The target was a CBS domain protein from the TACK group.

Target sequence: MFGMFAMRGKPRARDAMVGDVPTIGKDVRISEVSPLIEGGRCAVVVDGERRPIGIVTEEDVEYARRRGLEDAPAWMVMQEDPLTVREDEPLEAALRRMEEARASCMPVVDQRGRLVGLLAGKAERVARAPVLTAVA

Starting nanobody (VHH), numbered sequentially: QVQLQESGGGLVQAGGSLRLSCKASGITFNNVAMTWYRQAPGKERELVALILNDDMSNTVDSVKGRFTISRDNVQNTVYLEMNNLKPEDTAVYYCNALLLDSWDEYWGQGTQVTVSS

Predicted structure:
């Protein structure tokens, strides 16, 4: 039966995204992020033009708590330069990118790179620990 | 072998409710995007609801607040609870599974929902 249906209307990222995205600035404290992401959501860290610069997951918050970093600003704990997807991209392609990157969340952006939604991926991704490396 | 079977469609008056079921065999729900689509006569197939995992499900704006997707991992069944049905919800509803490890896609045969005014 499937070969009898038109496939031109394939879903786009905007068709599956959630629009109510927990959104924070880079200096918001980790203790303030916790209540925003209860229930498995991510918070998106944005700049002054609402462009994604990071994400903070439940795993990131828990890691910070175990290390005594609850008063740290989001920029110190966040996953930087998150993978994003345009709202008009095909949904399957977006899900493939999330799986390949092992991303639990992916901000959805408009043509100007501004946050319009969030795709939530697989639960229980391994938390990304802050990497303590020398900066050149 | 993955197989999907929808059930629960039928004729209902506007304002009524239906629950669609999609029973999956040959699959576990531990890395599968399960979706409901619908196709009205003469229209493109459209996404209705998606569930990716225990924490993440979504419905499209046109059915937000009226439709709820859920799953039962013991029964390997995905549900679409449809409340406050409207004539524009009339369509064939399809269950879809996208396996995120292999990217294989499976479709059910569809179940007709007809909402009369």
């Amino acid at each position: 039966m499937f070969g009898m249906f038109a496939m031109r209307g394939k879903p786009r990222a905007r068709d599956a995204m959630v629009g109510d995205v927990p959104t924070i600035g880079k200096d918001v404290r980790i203790s303030e992020v916790s209540p925003l992401i209860e229930g498995g959501r991510c918070a998106v860290v944005v700049d002054g033009e609402r462009r994604p610069i990071g994400i903070v997951t439940e795993e990131d918050v828990e890691y910070a708590r175990r290390r005594g970093l609850e008063d740290a600003p989001a920029w110190m704990v966040m996953q930087e330069d998150p993978l994003t997807v345009r709202e008009d991209e095909p949904l399957e392609a977006a899900l493939r990118r999330m799986e390949e990157a092992r991303a639990s969340c992916m901000p959805v952006v408009d043509q100007r790179g501004r946050l319009v939604g969030l795709l939530a991926g697989k639960a229980e991704r391994v938390a990304r620990a802050p990497v303590l490396t020398a900066v050149a | 072998q993955v197989q999907l079977q929808e059930s629960g469609g039928g004729l209902v008056q506007a304002g009524g409710s239906l629950r669609l079921s999609c029973k999956a065999s040959g699959i576990t729900f531990n890395n599968v995007a399960m979706t409901w689509y619908r196709q009205a006569p003469g229209k493109e197939r459209e996404l209705v609801a998606l569930i990716l995992n225990d924490d993440m499900s979504n419905t499209v704006d046109s059915v937000k607040g009226r439709f709820t997707i859920s799953r039962d991992n013991v029964q390997n069944t995905v549900y679409l609870e449809m409340n406050n049905l409207k004539p524009e919800d009339t369509a064939v509803y399809y269950c879809n599974a996208l396996l995120l490890d292999s990217w294989d896609e499976y479709w059910g045969q569809g179940t007709q929902v007809t909402v009369s005014s």

All structures and binding outcomes here were computational predictions, not measurements.

## Design 1: Position 103

The binder was altered by Trp103Met in CDR3, and its predicted grip on the target loosened. Neither version settled into a reliable pose, so no contact could explain the difference. The starting sequence remained the incumbent.

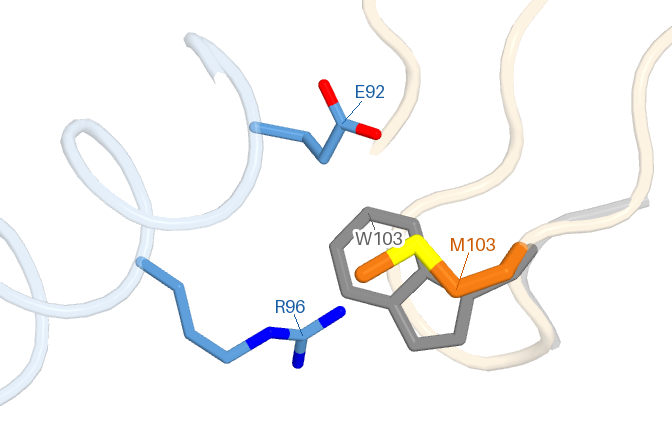
Trp103Met near target Glu92 and Arg96, with the old binder overlaid on the new pose (old side chain gray, new orange, target blue). Throughout, dashed lines are the polar contacts of just the one model drawn; only those that persist from model to model count as bonds in the text.

## Design 2: Position 55

With Asp55Leu in CDR2, predicted binding appeared enhanced. The binder now took up a defined pose, with Leu55 resting against target Gly40. Glycine leaves its backbone exposed, and a nonpolar side chain could plausibly cover it without the cost of stripping water from a charge. This became the incumbent.

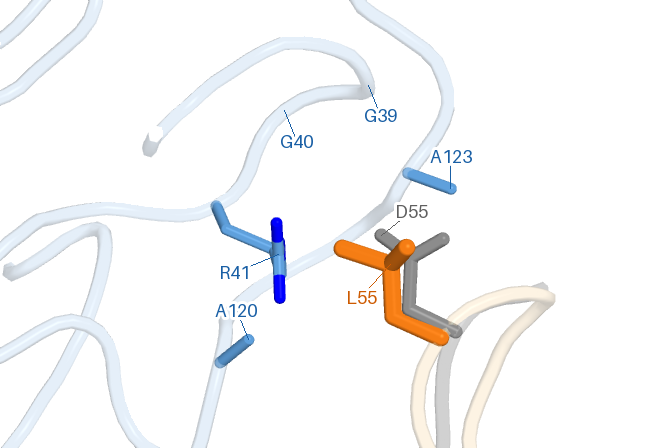
Asp55Leu near target Gly39, Gly40 and Ala120, with the old binder overlaid on the new pose.

## Design 3: Positions 53, 56 and 98

Asn53Val and Met56Thr in CDR2, plus Leu98Tyr in CDR3, yielded a binder predicted to grip far less firmly than the incumbent. Asn53 had hydrogen-bonded to the backbone of target Ala120 and Gly121, Met56 had lain against target Leu119 and Ala120, and Leu98 against target Glu92. No dependable pose survived. Valine's side chain cannot hydrogen-bond and threonine lacks methionine's reach, but the blame could not be apportioned.

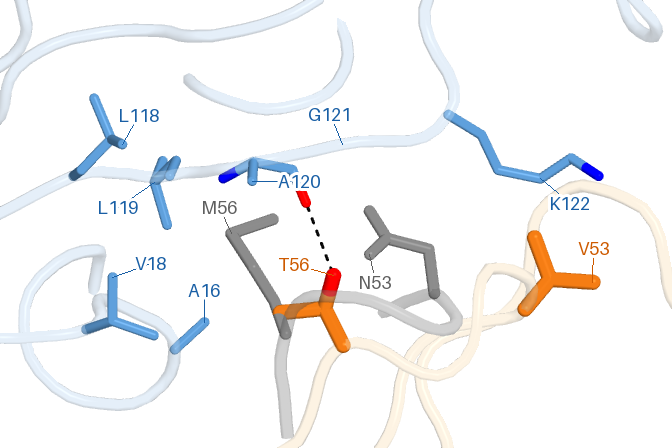
Met56Thr and Asn53Val beside target Ala16 and the stretch from Leu118 to Lys122.

## Design 4: Positions 31, 53 and 103

When the binder underwent Asn31Arg in CDR1, Asn53Gly and Trp103Met, the complex was predicted to form far less readily. Asn31's contact with target Lys122, Asn53's hydrogen bonds and Trp103's broad packing were all given up, and the pose became uncertain. Any of the mutations could have contributed, and none was kept.

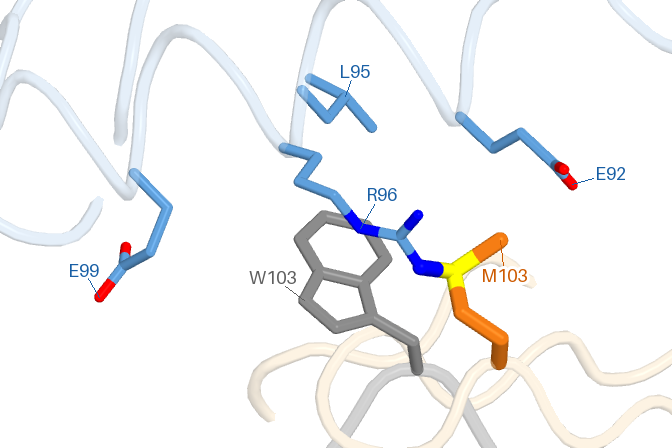
Trp103Met with target Glu92, Leu95, Arg96 and Glu99.

## Design 5: Position 103

Following Trp103Met alone, now made on the Leu55 incumbent, the modelled complex was less stable. Trp103 had spread across target Glu92, Leu95, Arg96 and Glu99 on a helix, whereas the methionine version found no clear placement. A broad, rigid ring probably covered leucine and the nonpolar stems of those charged residues better than a thin, flexible chain could. Tryptophan stayed.

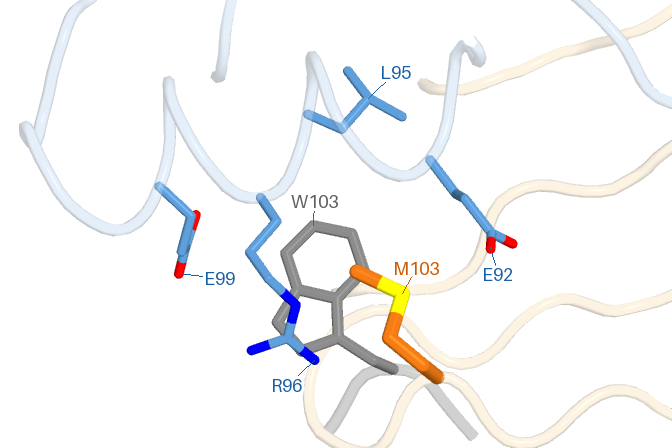
Trp103Met against target Glu92, Leu95, Arg96 and Glu99.

## Design 6: Position 30

The binder was altered by Asn30Ser in CDR1, and its predicted grip stayed about the same. Both side chains only grazed target Lys122, so trading one small polar group for another apparently mattered little. The incumbent kept Asn30.

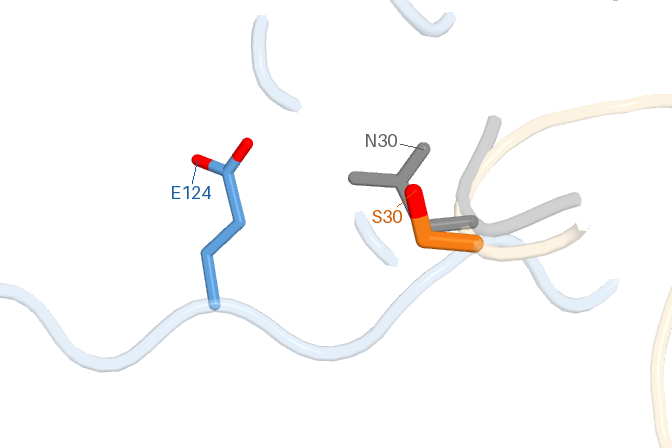
Asn30Ser near target Glu124.

## Design 7: Positions 103 and 104

In the presence of Trp103Met and Asp104Glu in CDR3, predicted binding appeared diminished. Asp104 had made no lasting contact with the target, and the new binder lacked a trustworthy pose. Removing tryptophan had already hurt by itself and was the likelier cause. The incumbent stood.

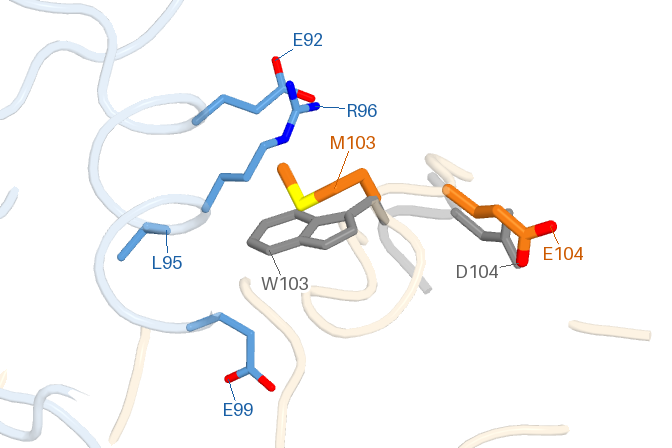
Trp103Met and Asp104Glu, with target Glu92, Leu95, Arg96 and Glu99.

## Design 8: Positions 31, 99 and 104

Asn31Arg, Leu99Ser and Asp104Glu yielded a binder predicted to grip far more firmly, and all were carried forward. Where Asn31 had leaned on target Lys122, the longer, positive Arg31 formed a salt bridge with target Glu99. Binder Asp101 no longer sat close to that same glutamate, presumably easing repulsion, and binder Met56 picked up target Met17.

Binder positions 99 and 104 had no persistent target contact before or after. The salt bridge was therefore an appealing explanation, but it was not isolated, and Arg31 had not rescued design 4.

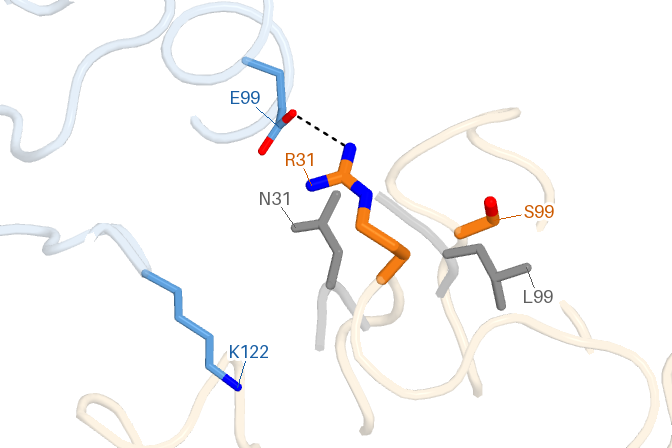
Asn31Arg and Leu99Ser, with target Glu99 and Lys122.

## Design 9: Positions 31, 50 and 55

When the binder underwent Arg31His, Leu50Thr and Leu55Ser, the complex was predicted to form far less readily. Histidine is shorter and mostly neutral, making it a poor substitute in the salt bridge to target Glu99. Leu50 in CDR2 had nestled against target Pro11, Asp15 and Ala16, while Leu55 had brushed target Gly39, Gly40 and Gly121. Both became smaller and polar. No reliable pose remained to separate these effects, and the incumbent stood.

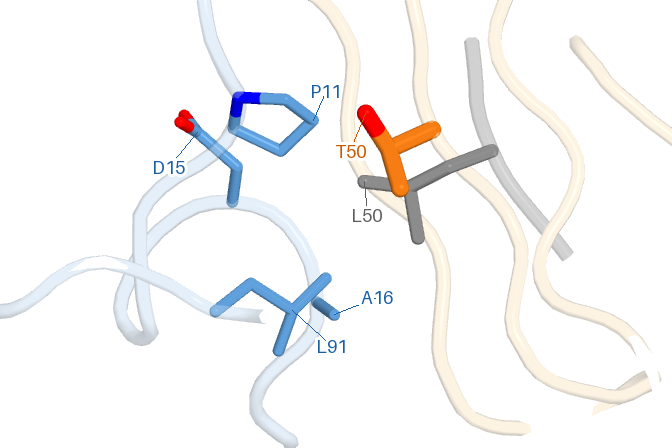
Leu50Thr with target Pro11, Asp15, Ala16 and Leu91.

## Design 10: Positions 33 and 100

Following Ala33Leu in CDR1 and Leu100Tyr in CDR3, the modelled complex was more stable, making this the incumbent. Ala33 had only skimmed target Leu95, and Leu33 reached lightly to target Leu91 as well. Leu100 had grazed target Leu95 and Glu99, whereas Tyr100 pressed against that leucine and hydrogen-bonded to the backbone of target Gly121.

The pose shifted too. Binder Met56 gained target Ala16, while binder Leu52 lost target Ala16, Leu91 and Leu95. Neither mutation could yet take the credit.

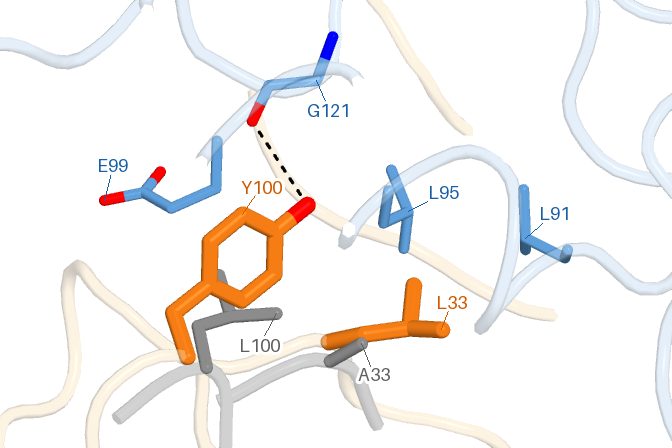
Leu100Tyr and Ala33Leu with target Leu91, Leu95, Glu99 and Gly121.

## Design 11: Position 56

The binder was altered by Met56Tyr, and its predicted grip loosened. Met56 had fitted against target Ala16 and Leu119, but tyrosine lay on target Val18 and Ala120 in a shifted pose. Binder Leu52 regained target Leu95, yet Leu55 and Tyr100 lost their packing on target Gly40 and Leu95, respectively. Binder Arg31 also approached the like-charged target Lys122. The stiff ring probably could not fit where methionine had, and Met56 stayed.

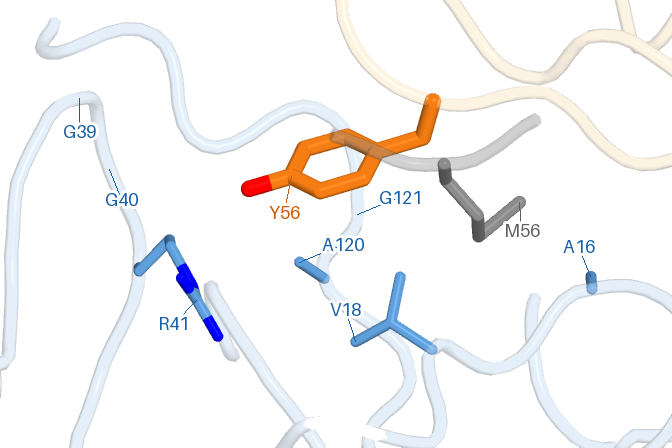
Met56Tyr among target Ala16, Val18, Gly40 and Ala120.

## Design 12: Position 100

With the reversion Tyr100Leu, predicted binding appeared enhanced, giving a new incumbent. Tyrosine's hydrogen bond to target Gly121 and packing on target Leu95 gave way to leucine lying against target Glu99, while binder Met56 gained target Leu95. The hydrogen bond had apparently been worth less than this rearranged packing. The binder now differed from design 8 only by Ala33Leu, which pointed to that mutation as the source of design 10's gain.

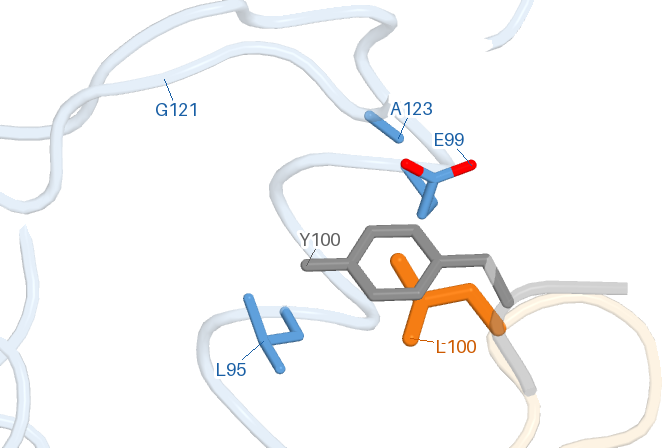
Tyr100Leu with target Leu95, Glu99, Gly121 and Ala123.

## Design 13: Positions 31 and 105

Arg31Tyr and Glu105Arg in CDR3 yielded a binder predicted to grip less firmly than the incumbent. Tyr31 replaced the salt bridge to target Glu99 with hydrogen bonds to target Glu99 and Arg125, also packing against them and target Glu124. Position 105 switched its salt bridge from target Lys10 to target Glu92, and binder Tyr37 hydrogen-bonded to the backbone of target Gly9. These plausible contacts did not explain the decline, though the original charge pairs may have fitted better. Both mutations were dropped.

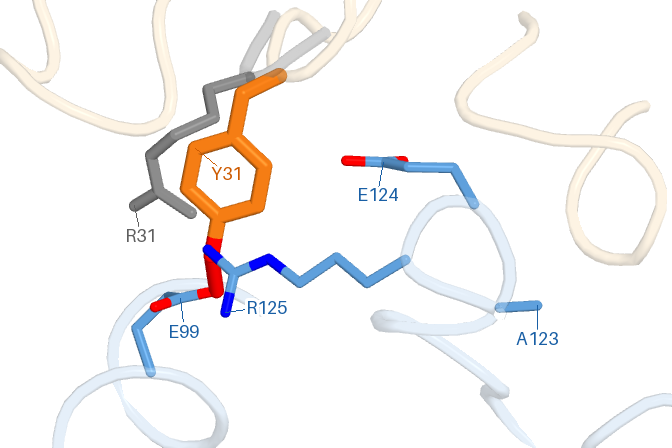
Arg31Tyr with target Glu99, Ala123, Glu124 and Arg125.

## Design 14: Positions 50 and 100

When the binder underwent Leu50Ala and Leu100Phe, the complex was predicted to form far less readily. Ala50 kept only a faint touch on target Asp15, surrendering target Pro11 and Ala16. Binder Asn58 lost its hydrogen bond to the backbone of target Asp15, and Met56 moved from target Ala16 and Leu95 to Val18.

Phe100 added packing on target Leu95, as did binder Leu52, and Asn53 bonded to the backbone of target Ala120, but these did not compensate. A gap at position 50 was a likely cause, although a ring at 100 had also trailed leucine before. The incumbent stood.

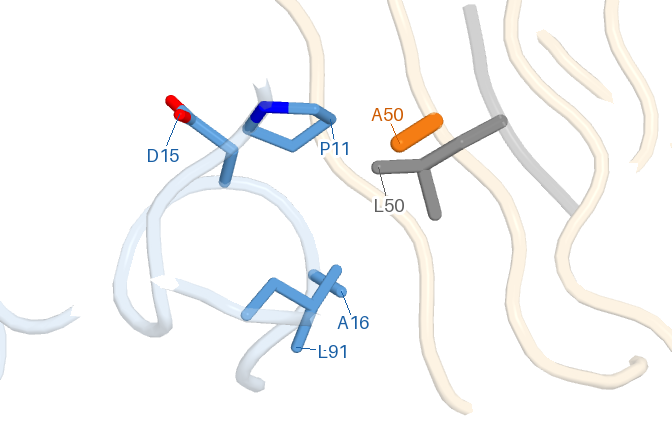
Leu50Ala with target Pro11, Asp15, Ala16 and Leu91.

## Design 15: Position 55

Following Leu55Phe, the modelled complex was about equally stable. Leucine had covered target Gly40, Ala120 and Gly121, and phenylalanine covered target Gly39, Ala120 and Ala123. This patch of small residues seemed to accept either hydrophobic shape, and Leu55 stayed.

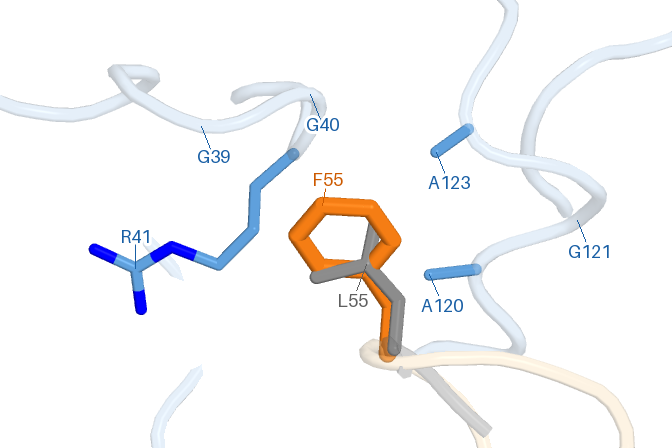
Leu55Phe with target Gly39, Gly40, Ala120, Gly121 and Ala123.

## The overall result

Design 12 was the best, carrying Asn31Arg, Ala33Leu, Asp55Leu, Leu99Ser and Asp104Glu. It had a well-defined modelled interface and was predicted to bind far better than the start.

Final sequence: QVQLQESGGGLVQAGGSLRLSCKASGITFNRVLMTWYRQAPGKERELVALILNDLMSNTVDSVKGRFTISRDNVQNTVYLEMNNLKPEDTAVYYCNALSLDSWEEYWGQGTQVTVSS

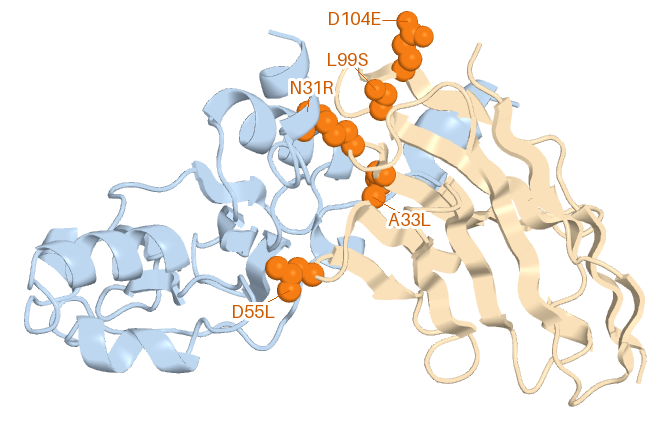
The final complex, with the target pale blue, the binder pale orange and side chains differing from the start as orange spheres.

The predictions favored nonpolar coverage of the target's Leu91 to Glu99 helix, with binder Trp103 lying across it, Leu33 meeting its leucines, and Leu98 and Leu100 against its glutamates. In CDR2 they favored a sizeable hydrophobic residue at 55 over the target's glycines, flexible Met56 against target Ala16, Leu95 and Leu119, and probably Leu50 against target Pro11 and Ala16.

The favored polar contacts, never tested singly, were binder Arg31 with target Glu99, binder Glu105 with target Lys10, and binder Asn53 and Asn58 with the target backbone. The binder's framework also took part, with Glu44 pairing with target Arg8, Leu47 covering target Pro11, and Arg45 and Trp107 meeting target Phe5.

The predictions disfavored methionine at binder position 103, aspartate at 55, and tyrosine at 56 or 100. Less certainly, since other mutations came along, they disfavored shrinking Leu50 or replacing Asn53.